Student: The target is the DUF6966 domain-containing protein from Actinomycetes, and the binder is an antibody Fv with a heavy chain (HC) and a light chain (LC).
Target sequence: MKPEDVRDDVARLAELLGEAVTLLERYGETRWASLLSASKRELLAGDAHGLLRLQNAFGGMGSLNDLLIMEANGHPVQRDDERNVNERLTALRSEISQLARKPSFDA
Starting binder: VH: QVQLQQSGAELMKPGASVKISCKSTGYKLKYRIMEWIKQRPGHGLEWIGEILPYRDKTNYNEKFKGKATFTADTSSNTAYMQLSSLTFEDSAVYYCARPARPSSRSAMDYWGQGTSVTVSS VL: DIVMTQSPSSLSASLGGRVTITCKASQDIFDDVGWYQHRPGKGPRLLIHYAGDLAPGIPSRFSGGGSGRDYSFNISNLEPEDIATYYCLQYSSGSTFGGGTKLEIK

Here is the predicted structure of the unmutated complex.
């Protein structure tokens, strides 16, 4: 496994985590935003705990994968915007999950 | 104001089934996780499991698989737990509770008043 | 399947005193731990969540801390209404209660 490939994957994952943190903070999900921000910081420092934290965030019922941003759940979002916001959240989650599962991280 | 109102106490015979209700007011149950907890006299609290109605997902503590079944009626804002094949060990107080956050991964901030189930011959 | 080992199982302390209760998780739970008070005849009451954050309306004489697998909960300036059983709860993967700690005040 090449060190450059791992470094590139970490950089891309950190970028995606930054975008996710911004979205989550905007819509009042401060706890999830804090968790992903910590994961991003740990990943950039080469701390293996960062990947473990991220994998835990996407695992199981009630994980980040189950999150819906909606006015009915108390989020500061207008009903007309809910679909677009959740589609964007889904796209970010999918790419983050895909990168976090790459073999370069398993080693 | 968030409230969880449970159905009343039940006296049951061994081998029967019982269904406990938990009606939510002050929020929409459809998009929130509901938790179920058991407390036997002289024992601590045990997590039974949880349901997320809009995804039609359940997650059971392995100990309670086959014993407990969760359902929800989102039109009446009511969650249900059915306990089957009752034994004396099922005698307990049962709680419903709601996690503080919509996306779970939070402690439960609102609890029902509890439903006492007594199984005796 | 995360096991929560809570210590001690019972505790006796004086009014105005201080007590500490601990929970050890079988794996890292990333601060996803809460602490509950359960008085006889009442429902459980959330005191602390996310290891150290006070729940709304809870006085600051209750506190919590820890990280990784090792978490603690403290009550200072004990009052008569603090007689109860206390539980930790992990909510990182499913949920698991600790075995509980019965607190008596003499």
């Amino acid at each position: 496994m090449k060190p450059e490939d791992v470094r590139d994957d970490v950089a891309r994952l950190a970028e995606l985590l930054g975008e996710a943190v911004t979205l989550l903070e905007r819509y009042g999900e401060t706890r999830w935003a804090s968790l992903l921000s910590a994961s991003k910081r740990e990943l950039l420092a080469g701390d293996a705990h960062g990947l473990l934290r991220l994998q835990n965030a996407f695992g199981g019922m009630g994980s980040l994968n189950d999150l819906l941003i909606m006015e009915a759940n108390g989020h500061p979002v207008q009903r007309d915007d809910e679909r677009n916001v959740n589609e964007r959240l889904t796209a970010l989650r999918s790419e983050i999950s895909q990168l976090a599962r790459k073999p370069s991280f398993d080693a | 104001q968030v409230q969880l109102q449970q159905s009343g106490a039940e006296l049951m015979k061994p081998g029967a089934s019982v269904k406990i209700s938990c009606k939510s007011t002050g929020y929409k149950l459809k998009y929130r996780i509901m938790e179920w907890i058991k407390q036997r006299p002289g024992h601590g609290l045990e997590w039974i499991g949880e349901i997320l109605p809009y995804r039609d997902k359940t997650n059971y503590n392995e100990k309670f698989k086959g014993k407990a079944t969760f359902t929800a009626d989102t039109s009446s804002n009511t969650a249900y737990m059915q306990l089957s094949s009752l034994t004396f060990e099922d005698s307990a107080v049962y709680y419903c509770a709601r996690p503080a956050r919509p996306s779970s991964r939070s402690a439960m901030d609102y609890w029902g008043q509890g439903t006492s189930v007594t199984v005796s011959s | 399947d995360i096991v929560m080992t809570q210590s001690p199982s019972s505790l006796s302390a004086s009014l105005g005193g201080r007590v500490t209760i601990t929970c050890k998780a079988s794996q890292d739970i990333f601060d996803d731990v809460g602490w509950y008070q359960h008085r006889p005849g009442k429902g459980p009451r959330l005191l602390i969540h996310y290891a150290g954050d006070l729940a709304p309306g809870i006085p600051s004489r209750f506190s919590g801390g820890g990280s990784g697998r090792d978490y603690s909960f403290n009550i200072s300036n004990l009052e008569p209404e603090d007689i109860a059983t206390y539980y930790c709860l992990q909510y990182s993967s499913g949920s698991t209660f600790g075995g509980g700690t019965k607190l008596e005040i003499k």
Where does the binder sit?

Tutor: Residues are numbered sequentially along each chain. The structures and binding effects here are all computed: plausible, but predictions rather than measurements. In the starting model, HC covers the target's loop around Met61, Leu67, Leu68 and Asn73, plus helix residues Asn65 and Asp66. LC covers the helical patch of Arg31, His49, Leu52, Arg53 and Asn56. The site mixes greasy side chains, charges and exposed backbone. Each step is compared with the reference, the best design so far.

Student: Step 1 has two changes, HC Arg105 to Asp in CDR-H3 and LC Asp28 to Ile in CDR-L1. What happens?

Tutor: Together they are predicted to weaken binding, so the reference stays. The Arg105 side chain hydrogen-bonds to the backbone of target Asn56 and Gly59 and lies against Gly62; Asp105 only touches Trp32. LC Asp28 hydrogen-bonds to His49, and Ile28 has no steady contact. Probably the shorter Asp and the nonpolar Ile cannot replace those polar contacts.

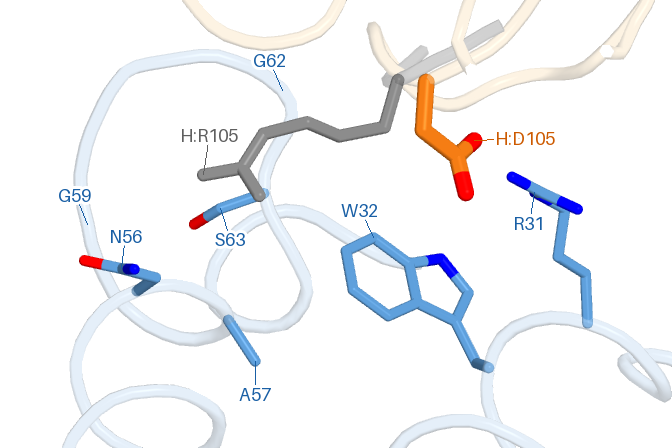
HC Arg105 to Asp, with the old side chain gray, the new one orange and target residues, including Trp32, Asn56 and Gly59, blue. Throughout, dashed lines are the polar contacts of just the one model drawn; only those that persist from model to model count as bonds in the text.

Student: Step 2 changes HC Arg32 to Asn in CDR-H1 and HC Leu52 to Gln in CDR-H2.

Tutor: The predicted effect on binding is neutral, and the reference stays. Residue 32 is only marginally near target Asn73 either way. Gln52 keeps Leu52's contact with Asp66 and adds Met61, while HC Lys57 loses Met61 and HC Ser103 loses Leu67. Gains and losses may roughly cancel.

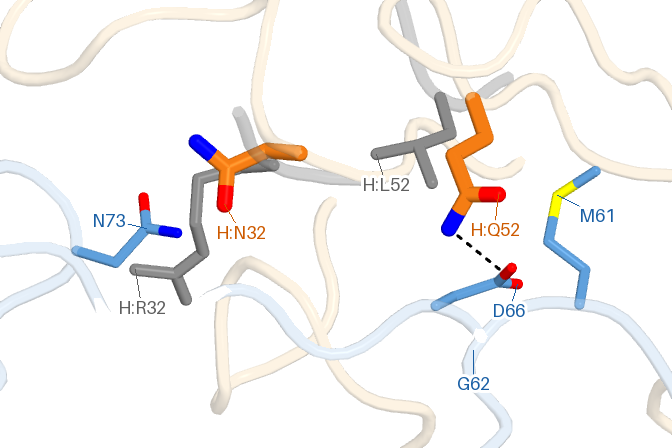
HC Leu52 to Gln and Arg32 to Asn, near target Met61, Gly62, Asp66 and Asn73.

Student: Step 3 is all on LC: Asp28 to Gln in CDR-L1 and Tyr50 to Glu in CDR-L2. Would Glu50 suit target Arg31?

Tutor: A large predicted loss; the reference stays. The variant's modelled pose is unreliable, so only the old contacts can be read: Asp28 with His49, and Tyr50 against Arg31. Opposite charge at position 50 evidently does not rescue the pair, perhaps because the aromatic surface is lost.

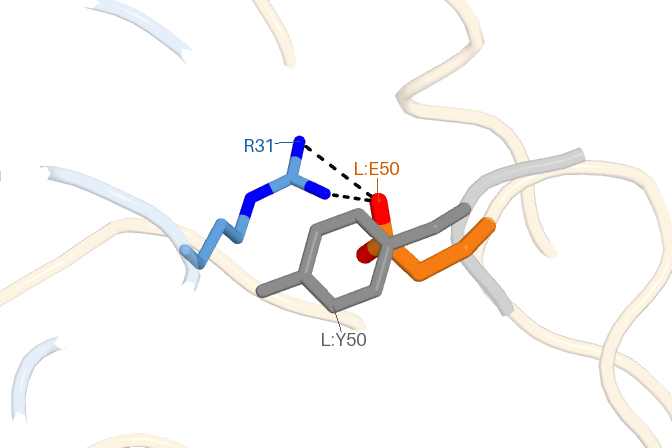
LC Tyr50 to Glu, near target Arg31.

Student: Step 4 combines HC Thr58 to Met and Asn59 to Phe, both in CDR-H2, with LC Ser92 to His in CDR-L3.

Tutor: This trio is predicted to destabilize the complex badly, and it is dropped. Before, Asn59 rests on target Met61, Thr58 is at its edge, and LC Ser92 hydrogen-bonds to Asn56. No trustworthy pose shows what replaces them. All three new side chains are larger, so crowding is a possible cause.

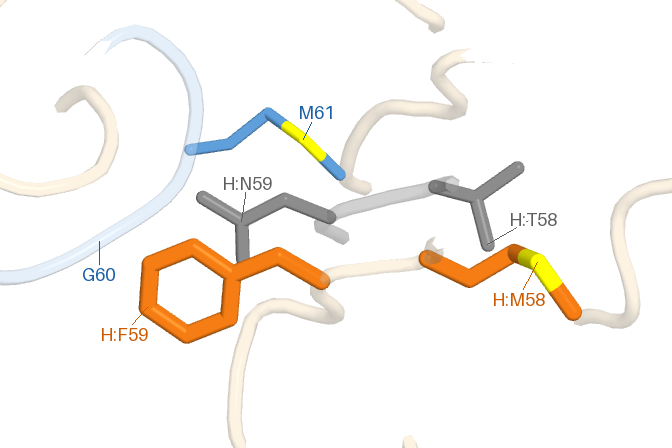
HC Asn59 to Phe and Thr58 to Met, near target Gly60 and Met61.

Student: In step 5, HC Lys57 in CDR-H2 becomes Leu and LC Asp28 becomes Gly.

Tutor: The pair is computed to be highly unfavorable, so the reference is unchanged. Lys57 forms a salt bridge with target Asp66 and touches Met61, while LC Asp28 bonds to His49. The new pose is unreliable, but neither Leu nor Gly has a charge to offer, which likely matters.

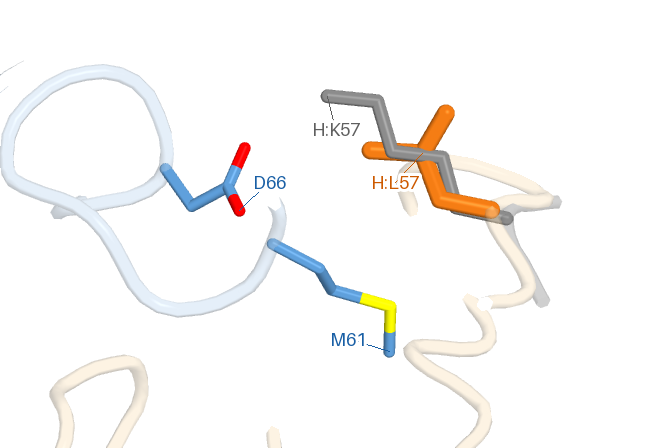
HC Lys57 to Leu, near target Met61 and Asp66.

Student: Step 6 changes HC Tyr54 to Arg in CDR-H2 and HC Arg105 to Val.

Tutor: Binding is predicted to weaken greatly, and neither change is kept. Tyr54 bonds to the backbone of target Asp66 and covers Leu68; Arg105 holds the backbone of Asn56 and Gly59. Without a dependable new pose, the likeliest reading is that Val cannot hydrogen-bond as Arg105 does. The share due to Tyr54 is unknown.

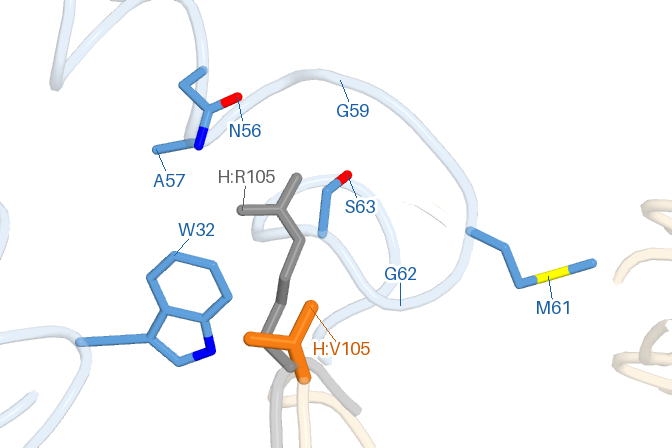
HC Arg105 to Val, near target Trp32, Asn56, Gly59, Met61 and Gly62.

Student: Step 7 changes HC Pro102 to Leu in CDR-H3 and LC Phe30 to Asn in CDR-L1.

Tutor: The result is a predicted loss, so the reference remains. Leu102 still touches target Asn73, as Pro102 does. LC Phe30 rests on His49, Leu52, Arg53 and Asn56; Asn30 keeps the backbone bond to Arg31 and gains one to Arg53, but gives up that broad contact. LC Ser92 also loses Asn56. A small polar side chain probably cannot cover the patch as an aromatic ring does.

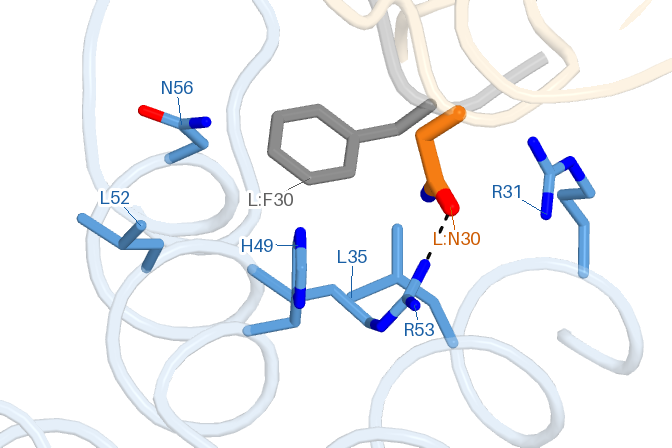
LC Phe30 to Asn, near target Arg31, His49, Leu52, Arg53 and Asn56.

Student: In step 8, HC Arg105 and LC Ser92 both become Leu.

Tutor: That is computed to be unfavorable, and the reference holds. Leu105 touches target Trp32 but drops the bonds to the backbone of Asn56 and Gly59. LC Leu92 loses the bond to Asn56, and HC Ser103 leaves Leu67. Leu has no polar group to make such bonds, a plausible reason at both positions.

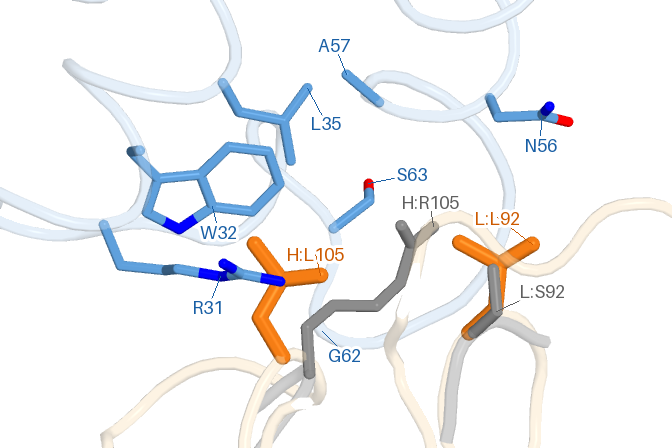
HC Arg105 to Leu and LC Ser92 to Leu, near target Trp32, Asn56 and Gly62.

Student: Step 9 has two CDR-L2 changes, LC Ala51 to Gly and Asp53 to Thr.

Tutor: A large predicted gain, and both changes enter the reference. Neither position has a steady target contact before or after. Elsewhere, HC Arg105 adds a bond to the Asn56 side chain, while HC Ser103 loses Leu67. These contacts do not really explain so large an effect.

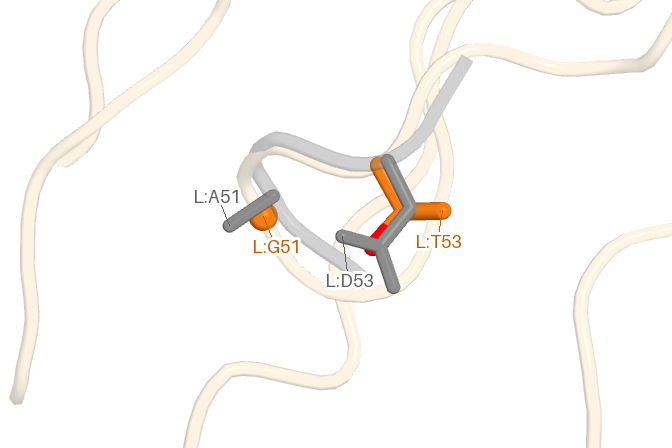
LC Asp53 to Thr and Ala51 to Gly, with no target residue close enough to be drawn.

Student: On that new reference, step 10 changes HC Tyr31 to Ser in CDR-H1, Asn59 to His and Arg105 to Phe.

Tutor: The trio is predicted to weaken binding severely, so the reference stands. Tyr31 covers target Leu68 and Met70, Asn59 meets Met61, and Arg105 bonds to Asn56 and Gly59. The new pose cannot be trusted. Losing Tyr31's ring and Arg105's polar group would both plausibly hurt, but their shares cannot be separated.

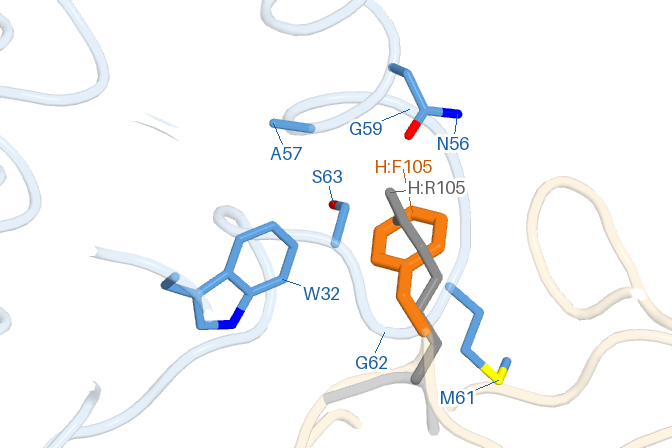
HC Arg105 to Phe, laid onto the earlier design's pose near target Trp32, Asn56, Gly59 and Gly62.

Student: Step 11 brings HC Tyr54 to Phe, HC Arg101 to Trp in CDR-H3 and LC Ser92 to Met.

Tutor: The complex is predicted to be strongly destabilized, and the reference stays. Phe54 still covers target Leu68 but loses the bond to the Asp66 backbone, as expected without tyrosine's hydroxyl. Arg101 touches Arg31 and Trp32 in the reference; Trp101 has no steady contact. LC Met92 touches Asn56 without bonding to it. HC Ser103 and Arg105 each lose a bond too.

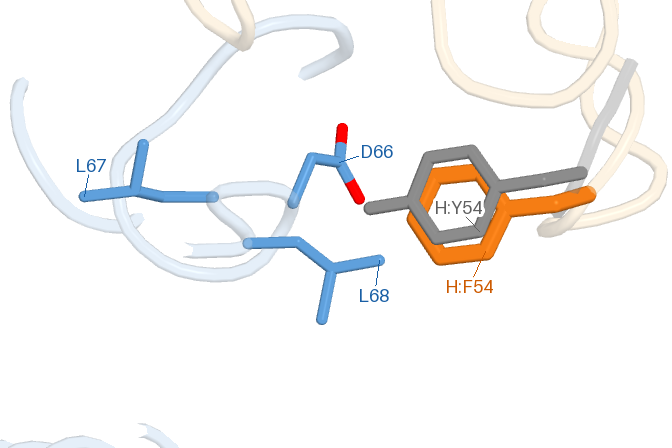
HC Tyr54 to Phe, near target Asp66, Leu67 and Leu68.

Student: Step 12 changes two CDR-H3 residues, HC Arg101 to Asn and Arg105 to Pro.

Tutor: Computed to be very unfavorable; neither is carried forward. Asn101 has no steady contact. Pro105 touches target Trp32, Gly62 and Ser63, but the bonds to Asn56 and Gly59 go. HC Ser103 gains bonds to Glu29, Trp32 and His75 while losing the Asp66 backbone. These new bonds do not compensate, perhaps because Pro lacks Arg's long polar side chain.

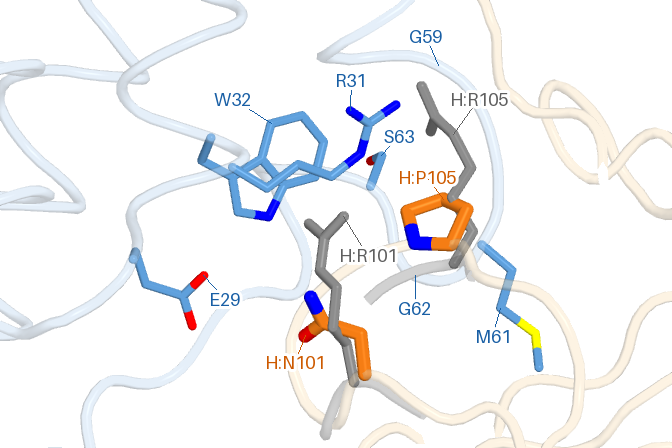
HC Arg105 to Pro and Arg101 to Asn, near target Glu29, Arg31, Trp32 and Gly62.

Student: Step 13 pairs HC Lys30 to Ile in CDR-H1 with LC Ser92 to Asn.

Tutor: A predicted gain, so both join the reference. HC residue 30 has no steady contact either way. LC Asn92 keeps the bond to target Asn56, and LC Thr53 now bonds to Arg31. Asn is polar like Ser, which fits the retained bond, but the gain cannot be assigned to either change.

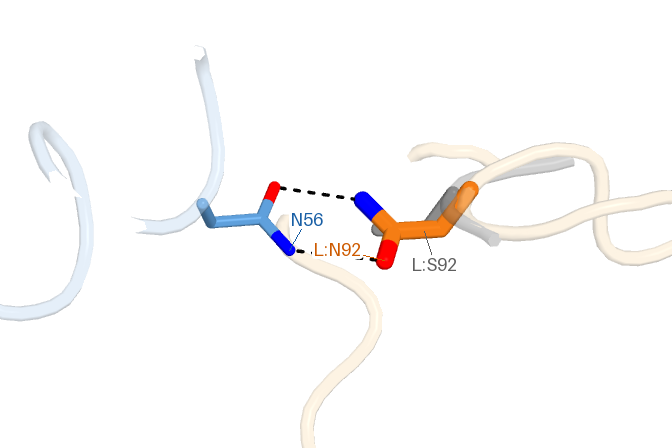
LC Ser92 to Asn, near target Asn56.

Student: In step 14, HC Glu50 in CDR-H2 becomes Trp and HC Pro102 becomes Tyr.

Tutor: Together they are predicted to weaken binding by a wide margin, leaving the reference in place. Glu50 touches target Met61 and Pro102 touches Asn73. The variant has no reliable pose; two much bulkier side chains may simply not fit.

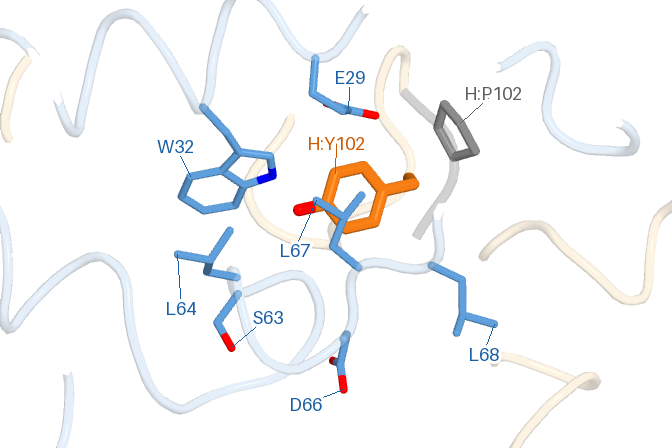
HC Pro102 to Tyr, laid onto the earlier design's pose near target Trp32, Asp66, Leu67 and Leu68.

Student: Step 15 changes HC Tyr31 to Thr and HC Ser104 to Tyr in CDR-H3.

Tutor: A large predicted loss, and the reference is kept. Thr31 leaves target Leu68 and Met70 and only grazes Ala72 and Asn73, probably because it is too small. Tyr104 touches Arg31 and Trp32 but lacks Ser104's bond to Trp32. The HC Arg55 salt bridge with Asp66 and the LC Thr53 bond to Arg31 also disappear.

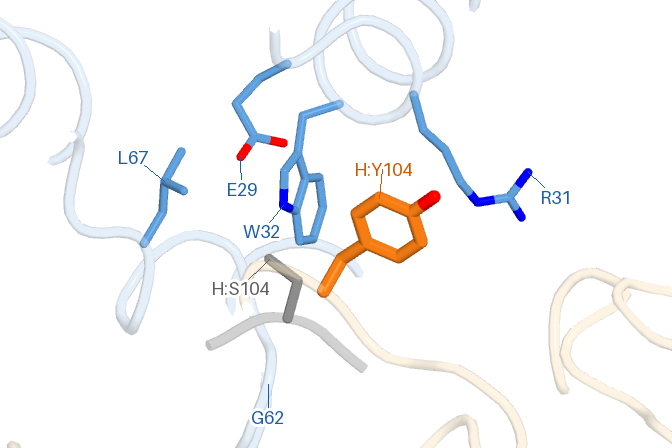
HC Ser104 to Tyr, near target Glu29, Arg31, Trp32, Gly62 and Leu67.

Student: Step 16 has three HC changes: Arg32 to Tyr in CDR-H1, and Pro99 to Asn and Ser103 to Thr in CDR-H3.

Tutor: The trio is predicted to strengthen binding and becomes the reference. Residues 32 and 99 have no steady contact before or after. Thr103 bonds to the backbone of target Asp66, where Ser103 is only marginally in contact. That bond may help, though Lys57 loses Met61 and Arg101 loses Trp32, and no single change can take the credit.

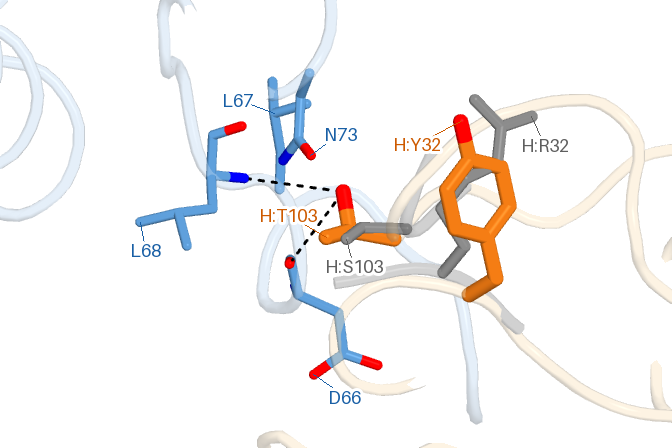
HC Ser103 to Thr and Arg32 to Tyr, near target Asp66, Leu67, Leu68 and Asn73.

Student: Step 17 returns HC Thr103 to Ser and changes HC Ala107 to Gly, also in CDR-H3.

Tutor: It is predicted to weaken binding, so Thr103 and Ala107 stay. Ser103 touches target Asp66 but loses the backbone bond. Residue 107 makes no steady contact, yet nearby HC Ser104 loses Trp32, and Arg105 trades the Asn56 backbone for that of Met61. Glycine's flexibility might loosen the loop.

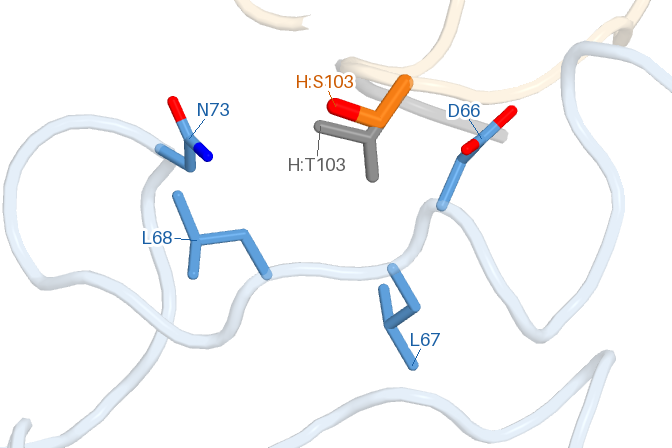
HC Thr103 to Ser, near target Asp66, Leu67, Leu68 and Asn73.

Student: Step 18 has HC Ala107 to Gly again, now with LC Asn92 back to Ser.

Tutor: Again the complex is predicted to be destabilized, and the reference holds. LC Ser92 keeps the bond to target Asn56, but HC Arg105 loses both its bonds to that residue, and HC Ser104 no longer rests on Trp32. Ala107 to Gly is common to both this step and the last, which makes it a suspect, not a proven cause.

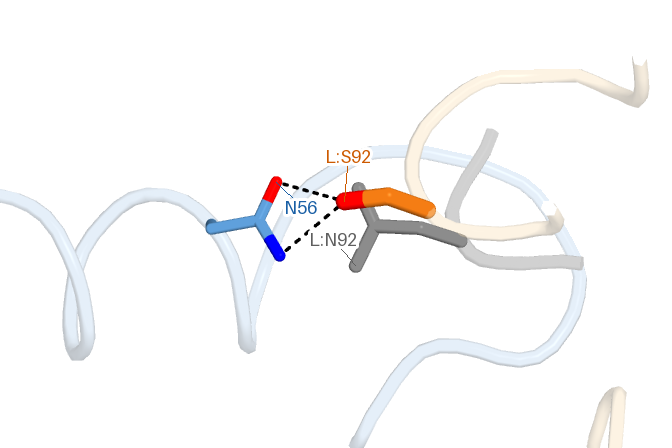
LC Asn92 to Ser, near target Asn56.

Student: Which design is best overall?

Tutor: The one from step 16, with a large predicted gain over the start. It carries LC Ala51 to Gly, Asp53 to Thr and Ser92 to Asn, plus HC Lys30 to Ile, Arg32 to Tyr, Pro99 to Asn and Ser103 to Thr.
Final binder: VH: QVQLQQSGAELMKPGASVKISCKSTGYKLIYYIMEWIKQRPGHGLEWIGEILPYRDKTNYNEKFKGKATFTADTSSNTAYMQLSSLTFEDSAVYYCARNARPTSRSAMDYWGQGTSVTVSS VL: DIVMTQSPSSLSASLGGRVTITCKASQDIFDDVGWYQHRPGKGPRLLIHYGGTLAPGIPSRFSGGGSGRDYSFNISNLEPEDIATYYCLQYNSGSTFGGGTKLEIK

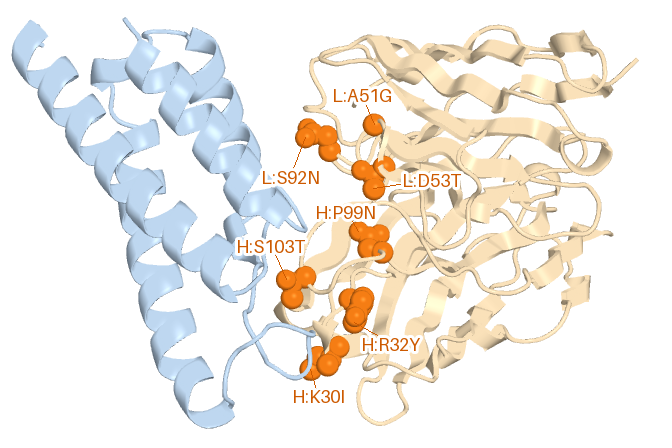
The whole final complex, with the target pale blue, the binder pale orange and the side chains that differ from the start shown as orange spheres.

Student: What does this target want from a binder?

Tutor: The predictions favor a long, polar arginine at HC 105, reaching Asn56 and Gly59; Asp, Val, Leu, Phe and Pro all accompany losses. They favor tyrosine at HC 31 and 54, over Leu68 and its neighbors, and Lys57 facing Asp66. HC 101 favors Arg over Trp or Asn, and HC 103 seems to suit Thr. On LC, they favor Asp28 near His49, aromatic Phe30 and Tyr50, and a small polar residue at 92, Asn or Ser, facing Asn56. What to avoid is bulk at HC 50, 58, 59 and 104, greasy residues where polar bonds are made, and glycine at HC 107. HC 52 looks more tolerant. Since every step combines changes, these are leanings, not isolated effects, and the large gain from LC 51 and 53 shows that contacts alone do not tell the whole story.